# A nanobody against a DUF2249 protein from Devosia

The starting design is a 113-residue nanobody that sits across a helix and a strand of its target, a DUF2249 domain-containing protein from Devosia. All structures and binding effects described here are computed, and none has been checked by experiment.

Target sequence: MCSHCDRSDVVIDVPAIIPRMRHATIFTAFKALPEGEAFVIVNDHDPMPLWHLFNFRYSGEFEWNYELRGPLSWRVRVRRLSPPAVDGAKPDA

Starting nanobody: EVQLVESGGGVVQPGGSLRLSCVASRIISNLGFMAWYRQTPGNQRDWLATIILGDVKQYADSVKGRFTVSRDNAKNTVYLQMNSLRPEDTALYYCRDQARNYWGQGTLVTVSS

Numbering runs sequentially along each chain, not by an antibody scheme. The binder's Phe33, in CDR1, rests on Thr28, Ala29 and Ala32 of the target helix. From CDR2, Ile52 meets target Thr25, and Leu53 covers target Met21, Ala24 and Thr28.

Beside the helix, binder Val56 touches target Ile17, while binder Gln58 lies against Ile12 and Asp13 of the target strand. Framework Trp47 spans target Ser8 to Val11, and Arg96, in CDR3, forms a salt bridge with target Glu37.

## The helix face and the salt bridge

The bottom line on the first candidate, L53E+R96K, is poorer predicted binding than the starting design. Binder Glu53 brings a charge to a largely nonpolar patch, and Lys96 offers target Glu37 a shorter partner. The complex cannot be modelled reliably, so either mutation could be responsible.

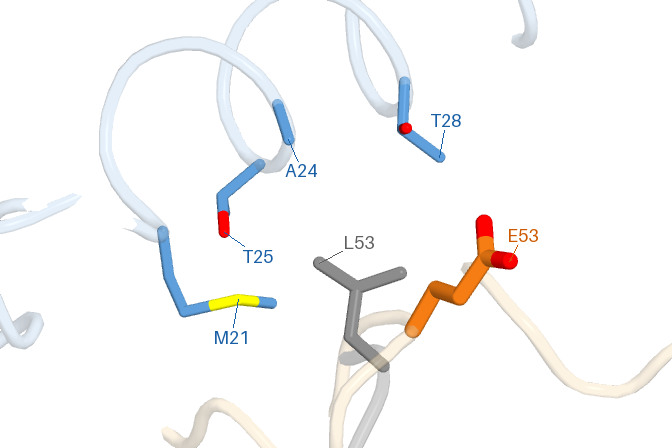
L53E is shown with the old side chain in gray, the new one in orange, and target Met21, Ala24, Thr25 and Thr28 in blue. Here and below, any dashes link polar atoms that lie close in one sampled model; the text goes by what most predictions agree on, which may be fewer bonds.

The I52R+Q98G candidate looks, in the model, like a far worse binder than the running best. Binder Gln98 only grazes target Val10 and Ala32, whereas Ile52 presses against the helix. Arginine may fit badly there, or glycine may loosen CDR3, but no dependable placement emerges to tell us.

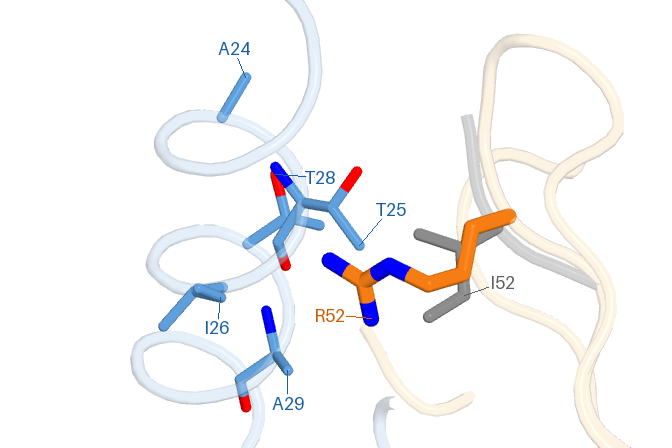
I52R is laid onto the earlier design's pose, beside target Thr25, Thr28 and Ala29.

If F33L+L53S is tested, it is expected to come out behind the running best. Both mutations shrink binder side chains that lie on the target helix, and serine adds polarity. Less buried nonpolar surface is a plausible cause, although the new geometry is uncertain.

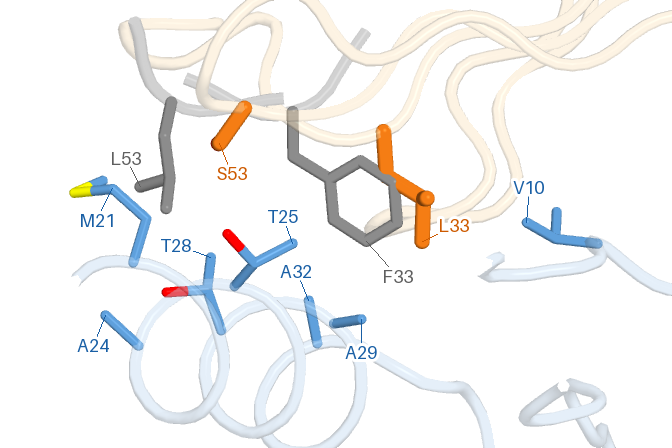
F33L+L53S is shown with target Met21, Ala24, Thr28, Ala29 and Ala32.

Candidate L53F+V56L is annotated as affinity-lowering in the prediction. Both CDR2 side chains stay hydrophobic but grow, and the nanobody has no clear docking position. Shape may therefore matter around target Ile17 and Met21, beyond hydrophobicity alone.

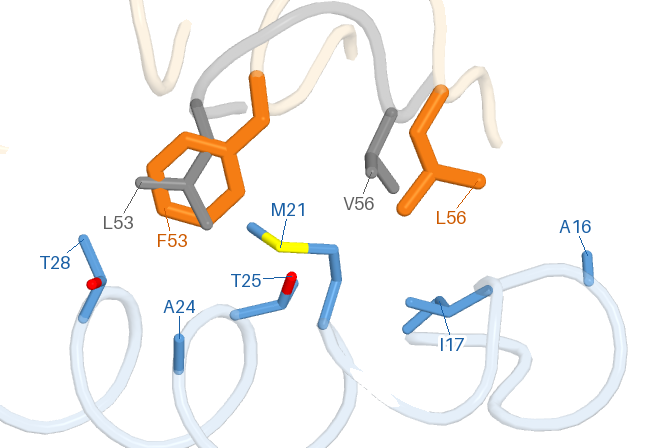
L53F+V56L is shown with target Ile17, Met21, Ala24 and Thr28.

According to the prediction, L53Y+R96T binds the target worse than the running best. Threonine cannot form a salt bridge with target Glu37, and tyrosine may be too bulky for leucine's place on the helix. The model is too uncertain to separate these effects.

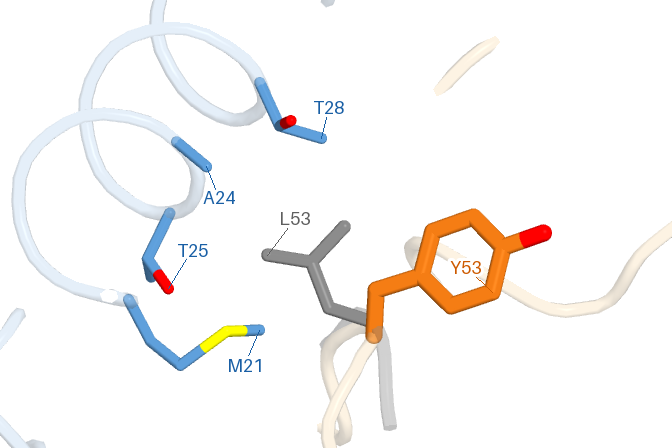
L53Y is overlaid on the earlier design's pose, near target Met21, Ala24, Thr25 and Thr28.

In terms of predicted binding, F33D+Q98M is a large step backward, so the starting design remains the running best. No reliable arrangement is found. Trading the binder's Phe33 ring for a carboxylate beside target Ala29 and Ala32 is probably costly, because burying a charge strips away its water. Met98 may also contribute.

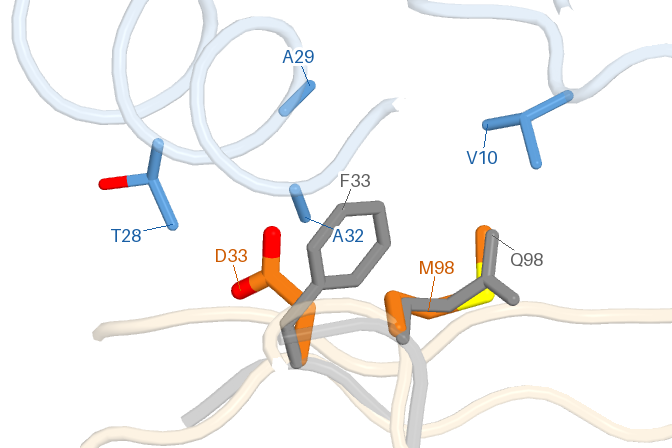
F33D+Q98M is laid onto the earlier design's pose, with target Val10, Thr28, Ala29 and Ala32.

## The CDR3 rim and the contacts it borders

For N30S+A99E, the bottom line is greatly improved predicted binding, and both mutations are carried forward. Binder position 30 makes no lasting target contact as either asparagine or serine, and Glu99 merely brushes target Ala32, as alanine does. These contacts do not explain the gain, and neither mutation can be credited alone.

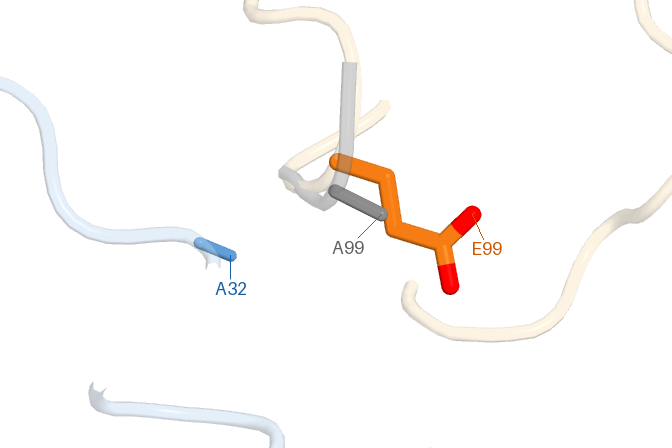
A99E is shown beside target Ala32.

The modelled F33R+N101A candidate looks like a much poorer binder than the new running best. Binder Phe33 sits on target Ala29 and Ala32, while Asn101 only skims target Pro34. The candidate cannot be placed with confidence, but two alanines would offer arginine no countercharge.

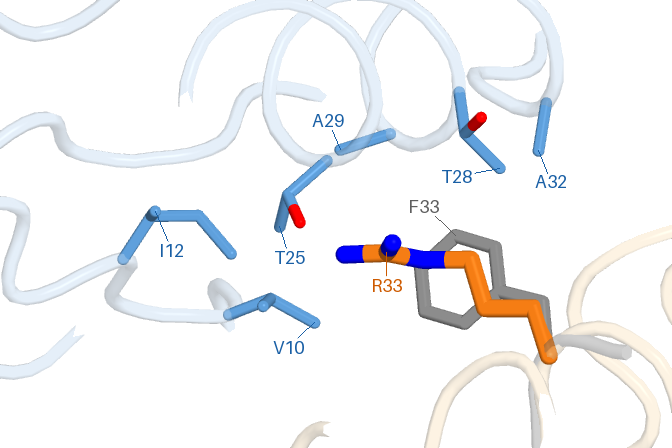
F33R is overlaid on the earlier design's pose, near target Val10, Thr28, Ala29 and Ala32.

Put to the test, L53Y+N101D is predicted to finish far behind the running best. Binder Leu53 now fits against target Met21, Ala24, Thr25 and Thr28, and a candidate with tyrosine there again lacks a well-defined complex. The ring may crowd this patch, though the added negative charge in CDR3 could also hurt.

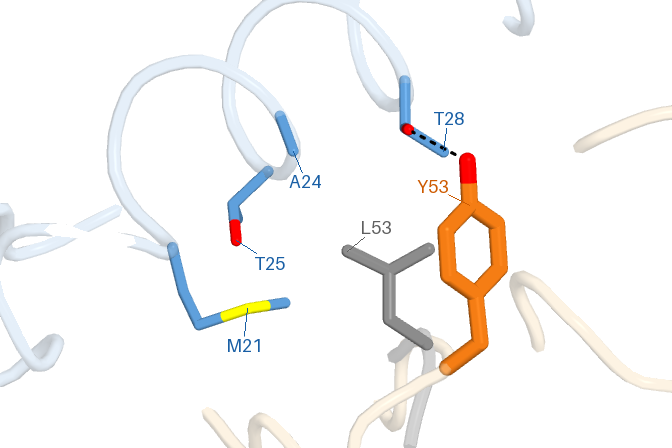
L53Y is shown against target Met21, Ala24, Thr25 and Thr28.

The computed annotation for T50I+R96H is strongly affinity-lowering. Histidine is short and mostly neutral, making it an unlikely replacement for arginine opposite target Glu37. Isoleucine adds bulk where binder Thr50 just reaches target Val10. Without a trustworthy structure, both remain suspects.

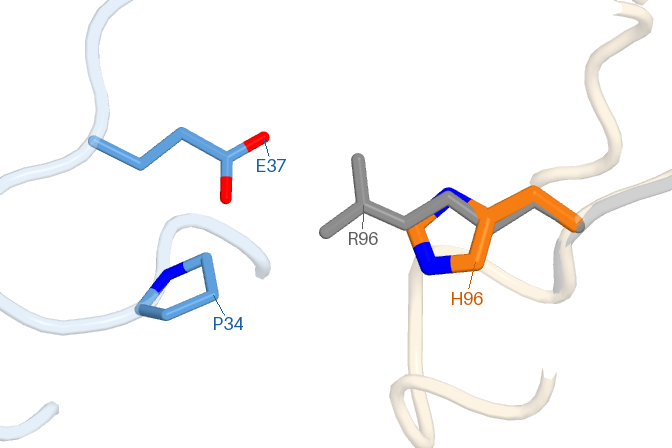
R96H is laid onto the earlier design's pose, beside target Pro34 and Glu37.

The prediction has E99Q+N101A binding far worse than the running best. Binder Gln99 keeps the faint contact with target Ala32, and Ala101 loses only a glancing one with target Pro34. Such small differences hardly account for the drop. The charge or shape of CDR3 may matter more than its direct contacts suggest.

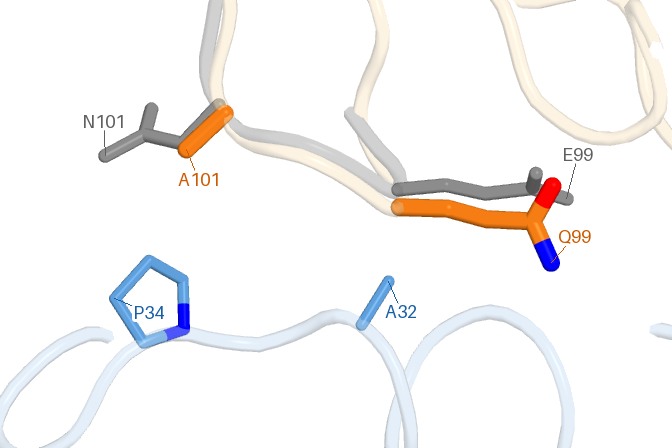
E99Q+N101A is shown with target Ala32 and Pro34.

## CDR2 and its neighbours along the helix and strand

For modelled binding, V56Y+R96Y is a major step back from the running best. Binder Val56 nestles against target Ile17 and Met21, where tyrosine would need much more room, and Tyr96 has no positive charge for target Glu37. Either could explain why no convincing complex emerges.

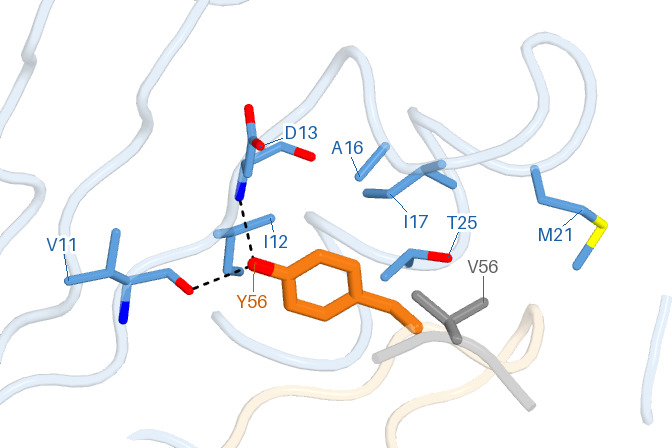
V56Y is shown among target Ile12, Asp13, Ala16, Ile17 and Met21.

The bottom line on F33N+I52T is much weaker predicted binding. In the running best, binder Phe33 and Ile52 together cover target Thr25, Thr28, Ala29 and Ala32. Smaller, more polar side chains would probably cover this stripe of helix poorly, though their actual contacts are unresolved.

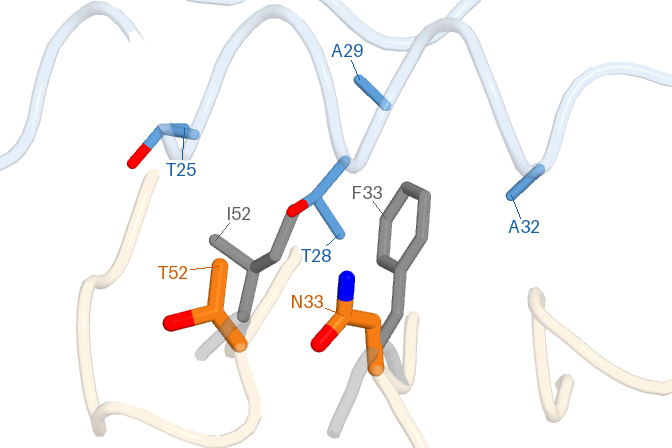
F33N+I52T is overlaid on the earlier design's pose, with target Thr25, Thr28, Ala29 and Ala32.

The L53G+Q58L candidate looks like a far better binder in the model and becomes the running best. Glycine gives up the helix contacts of binder Leu53. At position 58, leucine loses glutamine's hydrogen bond to the backbone of target Asp13 but stays against target Ile12 and Ile17.

A reasonable inference is that those isoleucines suit a hydrocarbon neighbour enough to outweigh the lost bond, although glycine could also help by letting CDR2 adjust. In this combination, at least, Leu53 is dispensable.

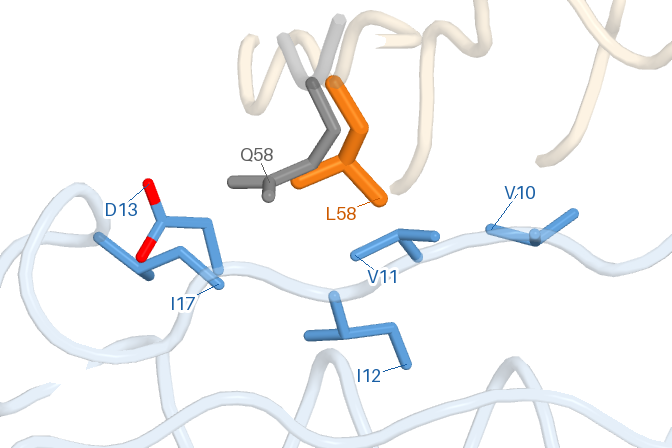
Q58L is shown with target Ile12, Asp13 and Ile17.

If tested, F33Y+R96L is expected to trail the running best by a wide margin. Tyrosine adds a hydroxyl to the binder ring facing target Ala29 and Ala32, while leucine cannot pair with target Glu37. The docking is unreliable, and with the salt bridge also removed we cannot tell whether Tyr33 alone is tolerated.

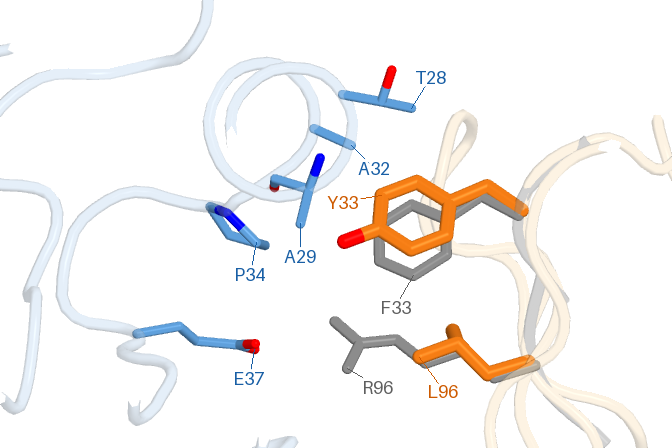
F33Y+R96L is laid onto the earlier design's pose, near target Ala29, Ala32, Pro34 and Glu37.

Candidate L58K+R96K is annotated as sharply lowering predicted affinity. Binder Lys58 would bring a charge next to target Ile12 and Ile17. Lys96 keeps its positive charge but lacks arginine's flat guanidinium group, which can hold a carboxylate through paired hydrogen bonds. With no secure model of the complex, both explanations are tentative.

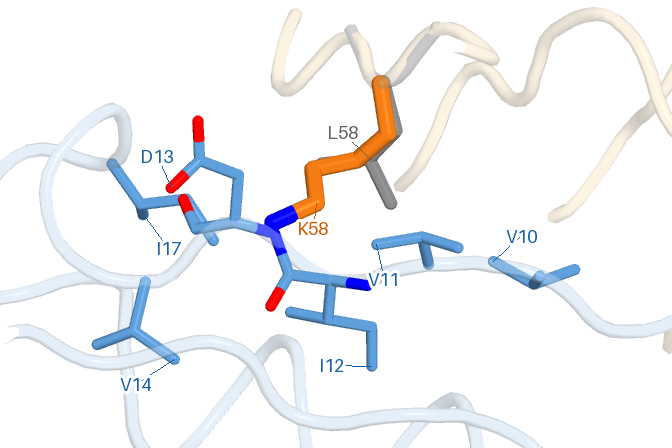
L58K is overlaid on the earlier design's pose, beside target Ile12, Asp13 and Ile17.

According to the prediction, T50S+G53L binds better than the running best, and both mutations are kept. Binder Leu53 regains its seat on target Met21, Ala24, Thr25 and Thr28, while Ser50 grazes target Val10 much as threonine does. Restored packing is a natural explanation, though serine's share is not isolated.

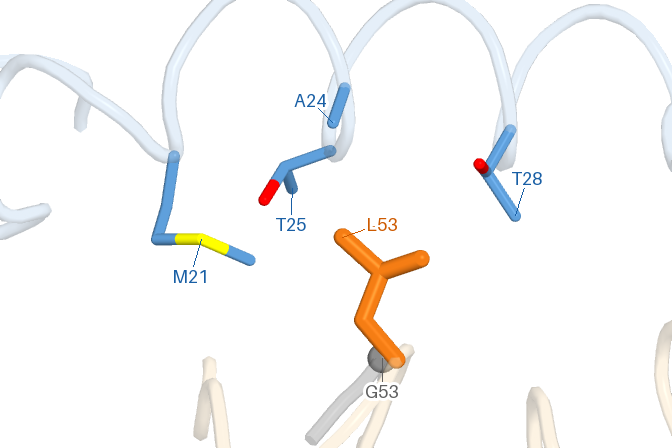
G53L is shown against target Met21, Ala24, Thr25 and Thr28.

In terms of predicted binding, S50T+Q98F is neither a clear gain nor a clear loss, and the running best stands. Binder Phe98 settles against target Val10 and Pro34, where glutamine only brushes target Val10 and Ala32. Position 50 stays marginal, but binder Ile52 loses its contact with target Thr25. Packing gained in one place may be offset in another.

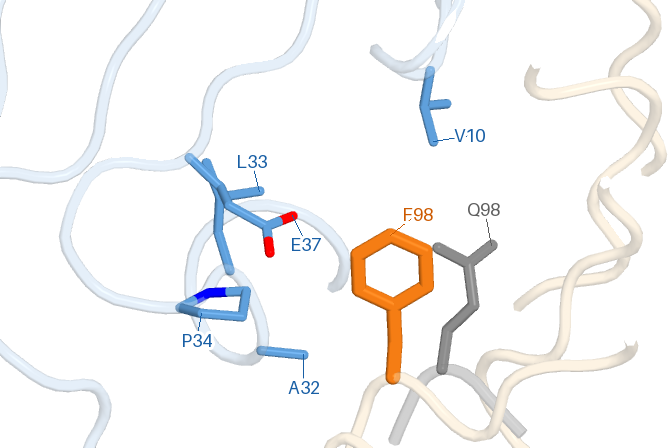
Q98F is shown with target Val10, Ala32, Leu33, Pro34 and Glu37.

## The whole interface

The best design overall carries N30S+T50S+Q58L+A99E, with leucine restored at position 53. It is predicted to bind far better than the starting design, and its interface is modelled with confidence.

Final nanobody: EVQLVESGGGVVQPGGSLRLSCVASRIISSLGFMAWYRQTPGNQRDWLASIILGDVKLYADSVKGRFTVSRDNAKNTVYLQMNSLRPEDTALYYCRDQERNYWGQGTLVTVSS

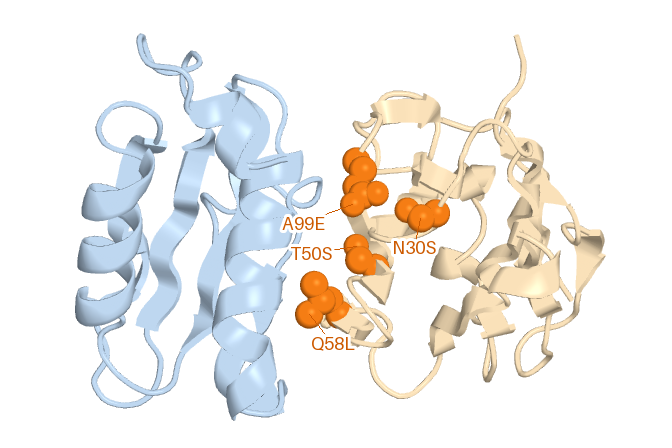
The final complex shows the target in pale blue and the binder in pale orange, with side chains that differ from the start as orange spheres.

Along the target helix, the predictions favor well-fitted hydrophobic side chains: binder Phe33 over target Ala29 and Ala32, Ile52 over target Thr25, Thr28 and Ala29, and Leu53 toward target Met21. Leu53 appears useful without being essential. Alongside, they favor compact Val56 against target Ile17 and Met21, and nonpolar Leu58 against target Ile12.

The framework also takes part, though no candidate probes it. Binder Trp47 covers target Ser8 to Val11 and shares a backbone hydrogen bond with target Arg7. Salt bridges join binder Asp46 to target Arg7 and binder Lys64 to target Asp13.

In CDR3, the predictions favor Arg96 opposite target Glu37. Every candidate that replaces it or Phe33 fares worse, although each also carries a second mutation. They likewise favor keeping the binder's Ser30, Glu99 and Asn101, despite little or no direct contact.

The changes to avoid, on this paired evidence, are charges facing the nonpolar patches, larger rings at binder positions 53 and 56, and substitutes for Phe33 or Arg96, even conservative ones.